User: The target is a YolD-like family protein from Flavobacteriales: MQEVVKTKPQIIEKELIPQLKFPKELSHVQQEGLMEKLIEATKLGNIDHVKVAIVFEDSEGVKQVETTIWAAGLNYICLKGGMWLPIANIIKIETL

The starting binder is a nanobody: EVQLVESGGGLVQAGGSLRLSCVASGISLAGKILAWYRQPPGNERDWVATISILATYYADSVKGRFTVSRDNAKNTLYLQMNSLEPEDTATYYCWDDGNDIWGQGTLVTVSS

Modelled complex:
Amino acid sequence: MQEVVKTKPQIIEKELIPQLKFPKELSHVQQEGLMEKLIEATKLGNIDHVKVAIVFEDSEGVKQVETTIWAAGLNYICLKGGMWLPIANIIKIETL
Amino acid sequence: EVQLVESGGGLVQAGGSLRLSCVASGISLAGKILAWYRQPPGNERDWVATISILATYYADSVKGRFTVSRDNAKNTLYLQMNSLEPEDTATYYCWDDGNDIWGQGTLVTVSS
């Protein structure tokens, strides 16, 4: 069973991402069209340095980082500063 | 067998240069997002550089001194390191997003 995020995620600094543990299975429904939105956000991040809110799930629960996306690969996105976030654990992204 | 193999490390004087190579076998690096990391002795692995289809990105500590590149025909990722400093001493690793694998690392020692 997958759930829609209804509570305010814990906002963290992106520099903490390398310390996080990510479950293989999400317990939350991914936003429709997520990959298309990640690609668009990556273009905006590279051209205009646009920040986005990225809501994701780690082993402790639902978290959010607010940053620029530098690259969107097959399995991970690269955030400003070189942190990598697994796409499989991303619930949604939002403009700020 | 899928693997990444780093090479080109060694002992170099401060101010010197090295070029690291990361050769992939069993997979293609073409179209992938790739990165270099380094692990200083006794410390955590730090990000160095990322190369994507769109651009290259560098940690502030290496910007202007290091250049990441790839040669798809040779299935190889490179890191050109110039103006090396003792603080650059580390084991350097390459990483491939598409297959989520790391190499075994190559040691760079920069003497003063």

Which site are we looking at?

Expert: It spans the target's helical T42, K43 and N46, strand residues W70, A71, A72, Y76, C78, G82 and W84, and loop residues G73, L74, N75 and G81. Numbering runs sequentially along each chain, without an antibody scheme. The structures and binding effects are computed, not measured, and may be mistaken.

User: The first round changes the binder's CDR2 with Y57V. What happens?

Expert: The starting binder has no reliable placement on the target, so Y57 has no assignable contacts. Predicted binding is reduced. The variant cannot be placed either, leaving the loss unexplained.

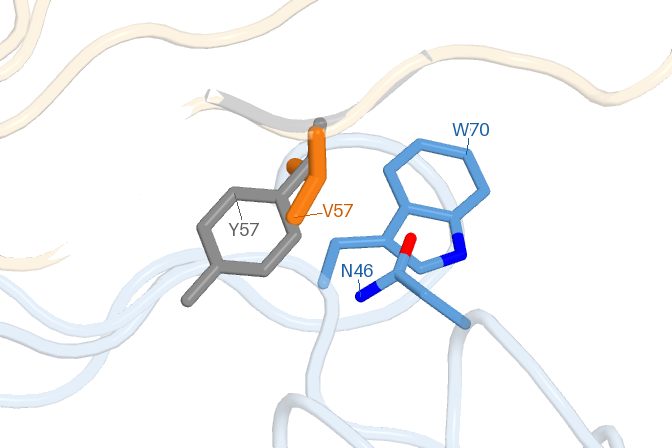
Y57V near target N46 and W70, with the old binder laid onto the new pose, the old side chain gray, the new one orange and target residues blue. In every panel, a dashed line is a polar contact in that particular model; the text goes by what most predictions agree on, which may be fewer bonds.

User: What about S52N, also in CDR2?

Expert: The partners of S52 are likewise unknown. The change reduces predicted binding. The pose stays too uncertain to suggest why, and the starting design remains the running best.

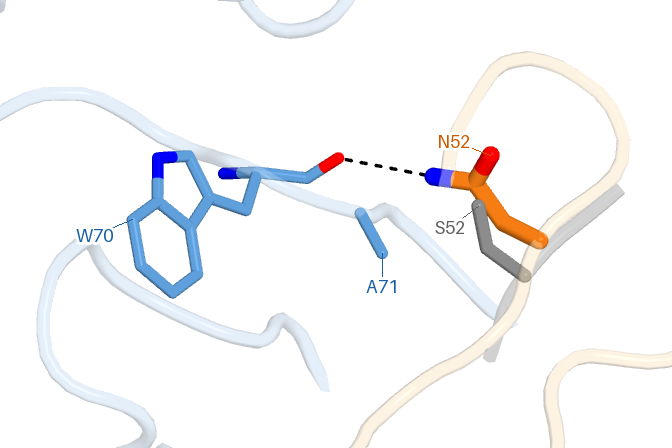
S52N beside target W70 and A71.

User: And I33V, in CDR1?

Expert: I33 has no dependable contacts to describe. Predicted binding improves, and I33V is carried forward. The binder now has a defined pose, with V33 against target A71, G73 and W84. Losing one carbon may let it sit closer to this surface while staying hydrophobic.

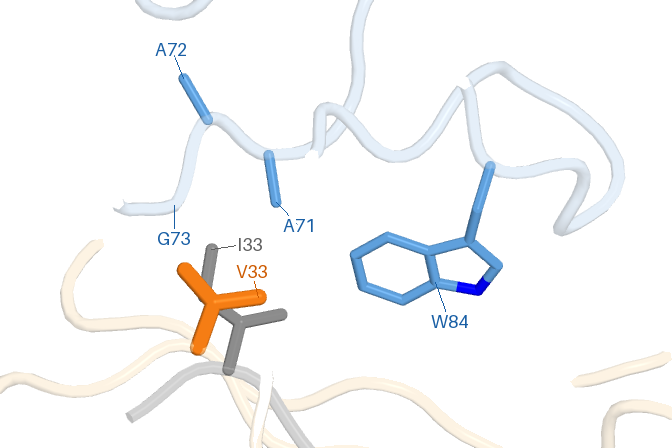
I33V with target A71, A72, G73 and W84.

User: How does A55K fare?

Expert: A55, in CDR2, only grazes target N46. Predicted binding is reduced. K55 hydrogen bonds to the backbone of N46, so the contacts alone do not explain the loss.

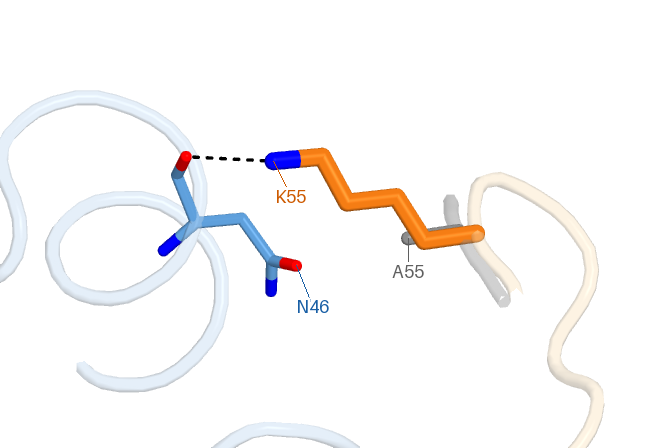
A55K next to target N46.

User: What does D97F do in CDR3?

Expert: D97 rests against target G73, N75 and Y76 and hydrogen bonds to the backbone of L74, N75 and Y76, while its own backbone bonds to N75. Predicted binding is greatly reduced, and the binder loses its clear placement. Phenylalanine cannot accept those side-chain hydrogen bonds, which probably anchor CDR3.

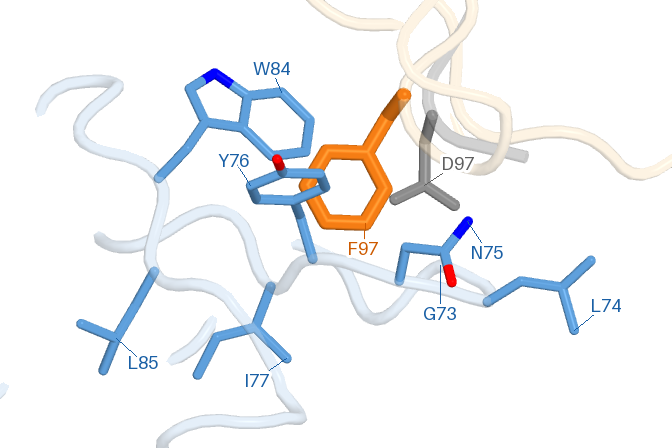
D97F laid onto the earlier design's pose, with target G73 through I77, W84 and L85.

User: What about Y57M?

Expert: In the running best, Y57 hydrogen bonds to target N46 and lies against W70. Methionine reduces predicted binding sharply. No trustworthy pose remains, perhaps because a flexible chain replaces a flat ring poorly beside tryptophan.

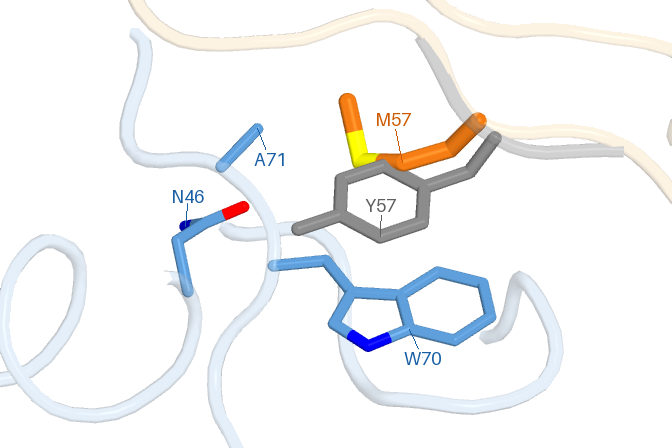
Y57M with target N46, W70 and A71.

User: And D100I, in CDR3?

Expert: D100 leans on target Y76 and hydrogen bonds to it. Predicted binding is reduced. I100 touches target N75 instead, and binder D97 stops packing against Y76. A looser hold on that tyrosine may be the cost.

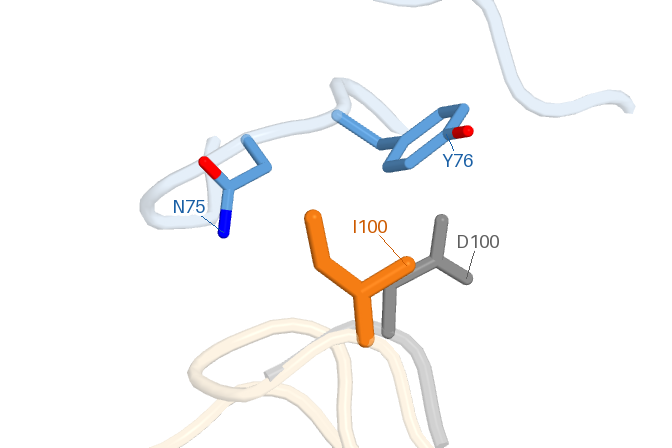
D100I beside target N75 and Y76.

User: Suppose Y57L and D97H come together?

Expert: Y57 meets target N46 and W70, while D97 grips the target's G73 to Y76 stretch. The pair greatly reduces predicted binding, leaving no settled pose. A ring and a carboxylate disappear at once, and either loss could contribute.

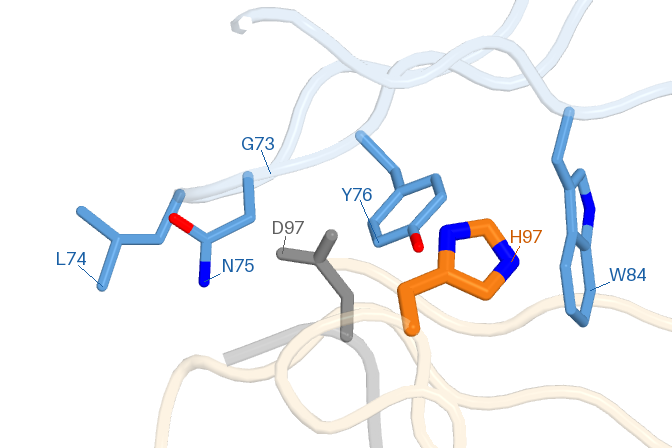
D97H with target G73 through Y76 and W84.

User: And Y57F with D97H?

Expert: Y57 and D97 start from those same contacts. Predicted binding is reduced. F57 keeps target W70, and H97 touches G73, Y76 and W84 but makes none of the backbone bonds. Binder L54 also loses target N46, and binder D100 loses Y76. Only position 57 differs from the previous round, so the milder loss suggests a ring suits it better than leucine.

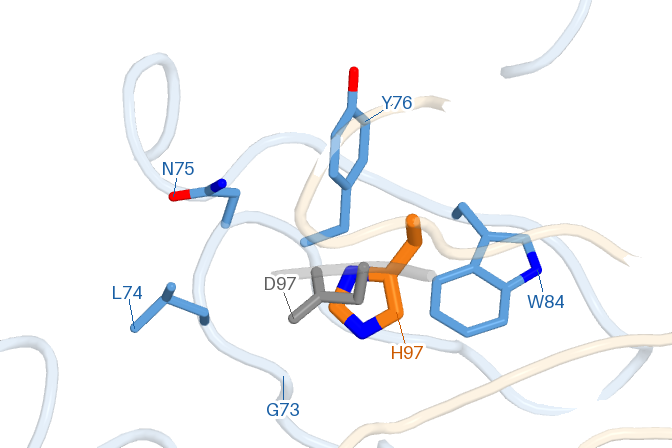
D97H among target G73, L74, N75, Y76 and W84.

User: What does Y57F do alone?

Expert: Y57 again has its bond to target N46 and its contact with W70. Predicted binding is improved, and Y57F joins the running best. F57 stays against W70 without the bond, while binder L54 and D97 stop packing against target N46 and Y76, respectively. The ring seems to matter more than the hydroxyl. This also identifies D97H as the harmful change in the previous round.

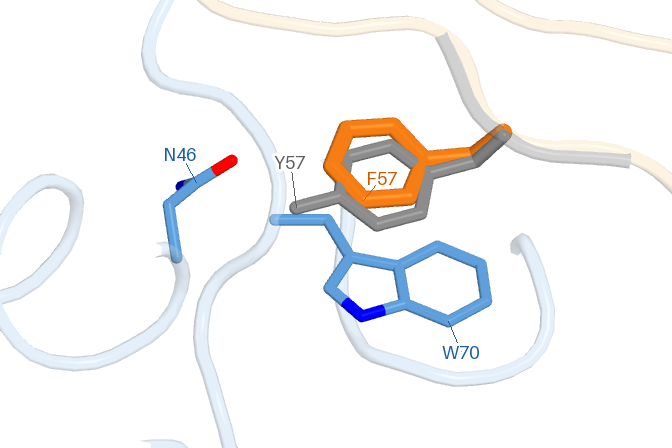
Y57F with target N46 and W70.

User: How about W95F and D97V, both in CDR3?

Expert: W95 lies against target Y76 and W84. D97 touches target G73 and N75 and bonds to the backbone from L74 to Y76. There is a large reduction in predicted binding, and the placement becomes uncertain. The smaller ring, valine's lack of side-chain acceptors, or both could be responsible.

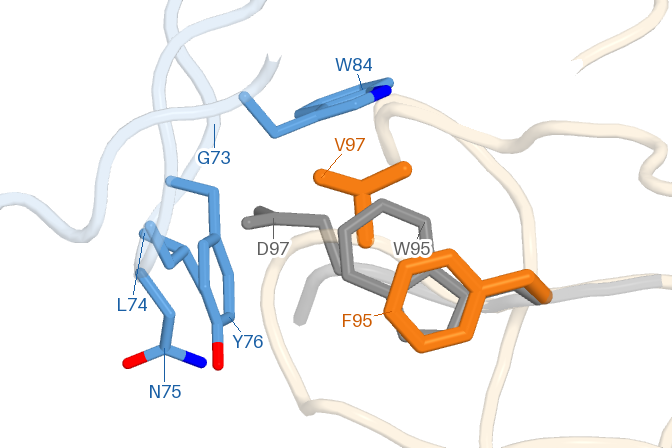
W95F and D97V laid onto the earlier design's pose, with target G73 through Y76 and W84.

User: What follows from G98Y?

Expert: G98, in CDR3, bonds through its backbone to target N75. Predicted binding is reduced. Y98 keeps that bond and reaches target L74, and binder D97 regains its packing with Y76, but binder V33 loses target A71. The added bulk may shift the binder enough to loosen CDR1.

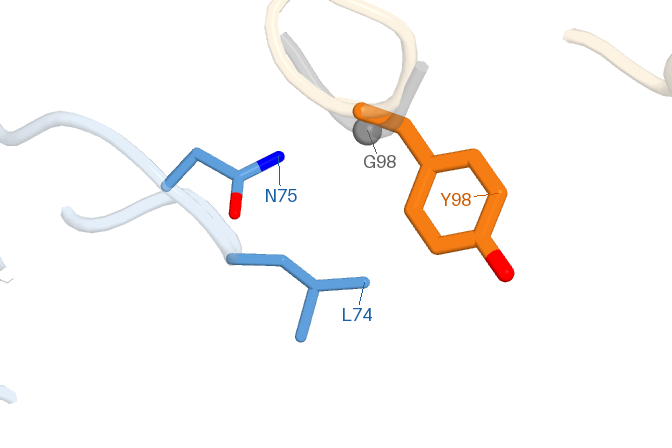
G98Y beside target L74 and N75.

User: And D97E?

Expert: D97 still touches target G73 and N75 and holds the backbone from L74 to Y76. This change improves predicted binding and is kept. E97 preserves the bonds to that backbone and sits against G73, Y76 and W84, although its own backbone bond to N75 goes and binder D100 loses Y76. The extra methylene plausibly extends its reach to W84 while the carboxylate stays anchored.

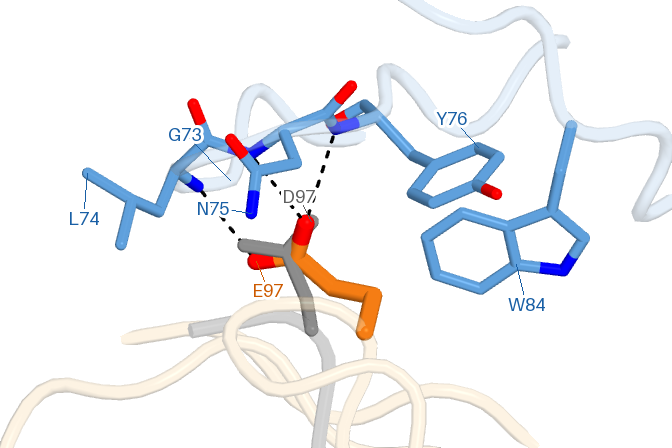
D97E with target G73 through Y76 and W84.

User: What about F57H together with N99T?

Expert: F57 rests on target W70, while N99, in CDR3, has no lasting target contact. Predicted binding improves, so both changes enter the running best. H57 keeps W70 and hydrogen bonds to N46, binder L54 gains target K43, and T99 finds no steady partner. A ring that also hydrogen bonds is a plausible reason, but neither change is tested alone.

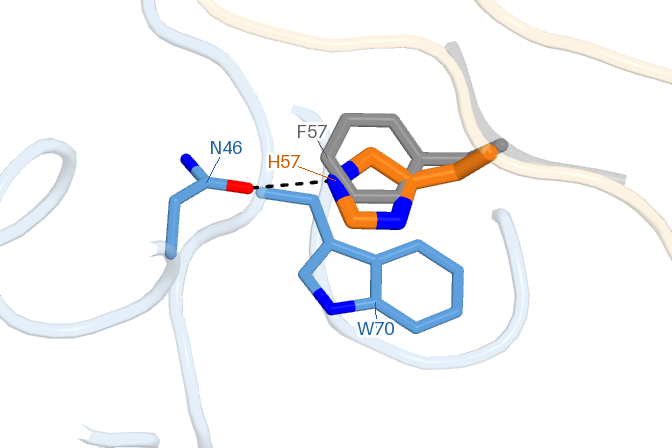
F57H beside target N46 and W70.

User: How does W95R turn out?

Expert: W95 nestles against target Y76 and W84. Predicted binding is strongly reduced, with no reliable pose. Flexible, charged arginine probably cannot replace a broad indole against these aromatic residues.

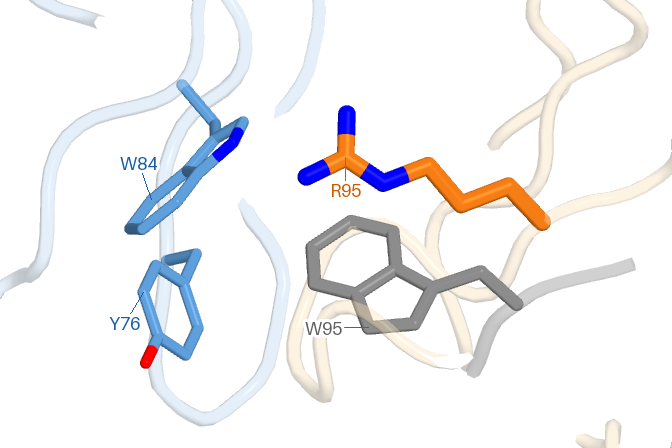
W95R with target Y76 and W84.

User: And L54A with E97N?

Expert: L54, in CDR2, touches target K43. E97 meets target G73, Y76 and W84 and bonds to the backbone from L74 to Y76. Together the changes greatly reduce predicted binding. A54 merely brushes target N46, while N97 keeps the bonds and adds one from its backbone to N75, but misses W84. Lost packing at either position, or the lost charge, may explain it.

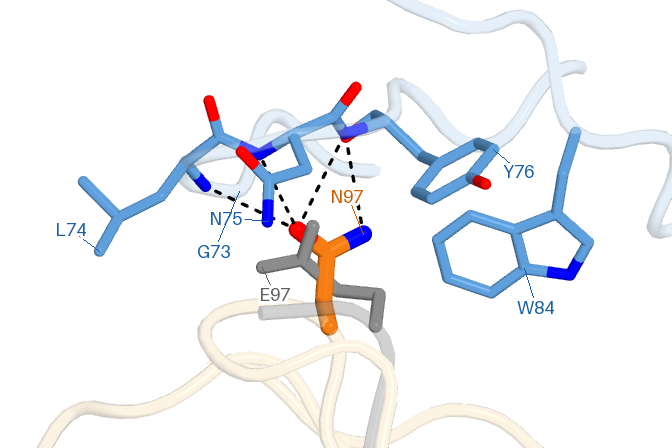
E97N with target G73 through Y76 and W84.

User: What does V33K do?

Expert: V33 fits against target A71, G73 and W84. Predicted binding is reduced by a wide margin, and the binder can no longer be placed with confidence. This largely nonpolar spot likely suits neither lysine's length nor its charge.

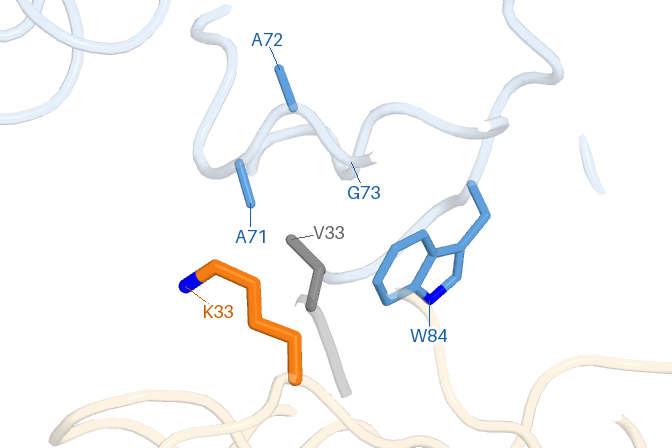
V33K near target A71, A72, G73 and W84.

User: And D100N?

Expert: In the running best, D100 once again hydrogen bonds to target Y76. Predicted binding is essentially unchanged, and D100 stays. N100 only skims Y76, suggesting that neither the bond nor the charge is critical here.

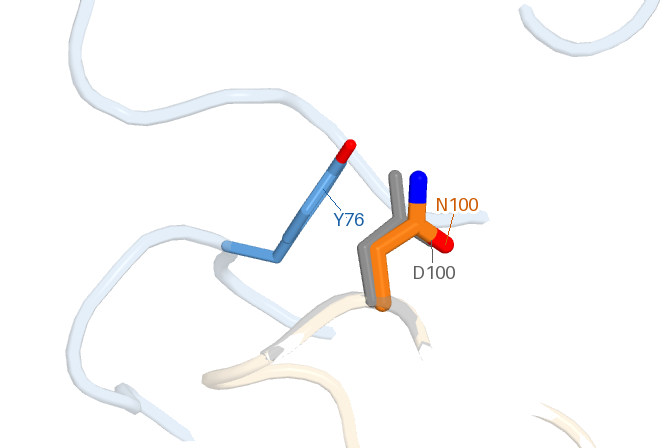
D100N beside target Y76.

User: Which design is best overall?

Expert: It carries I33V, Y57H, D97E and N99T: EVQLVESGGGLVQAGGSLRLSCVASGISLAGKVLAWYRQPPGNERDWVATISILATHYADSVKGRFTVSRDNAKNTLYLQMNSLEPEDTATYYCWDEGTDIWGQGTLVTVSS

Its predicted binding is greatly improved over the start, and its interface is modelled with confidence.

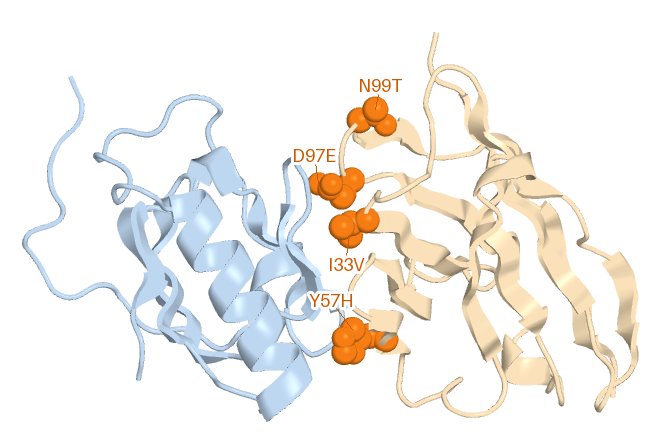
The whole final complex, with the target pale blue, the binder pale orange and side chains that differ from the start as orange spheres.

User: What does this target want from a binder?

Expert: The predictions favor close packing around target W84, using a small hydrophobic valine at binder position 33 and tryptophan at 95. At 97 they favor a carboxylate, preferably glutamate, to hold the target backbone from L74 to Y76. At 57 they favor an aromatic ring against target W70, and histidine also bonds to N46.

Unchanged binder residues complete the modelled interface. Framework Y37 bonds to target W84, framework W47 covers W70, G81 and G82, T50 meets C78 and W84, and L54 touches K43. Glycine is preferred to tyrosine at 98, and a small polar residue to isoleucine at 100.

The predictions argue against long, positively charged side chains at 33, 55 or 95, nonaromatic residues at 57, and giving up the acid at 97.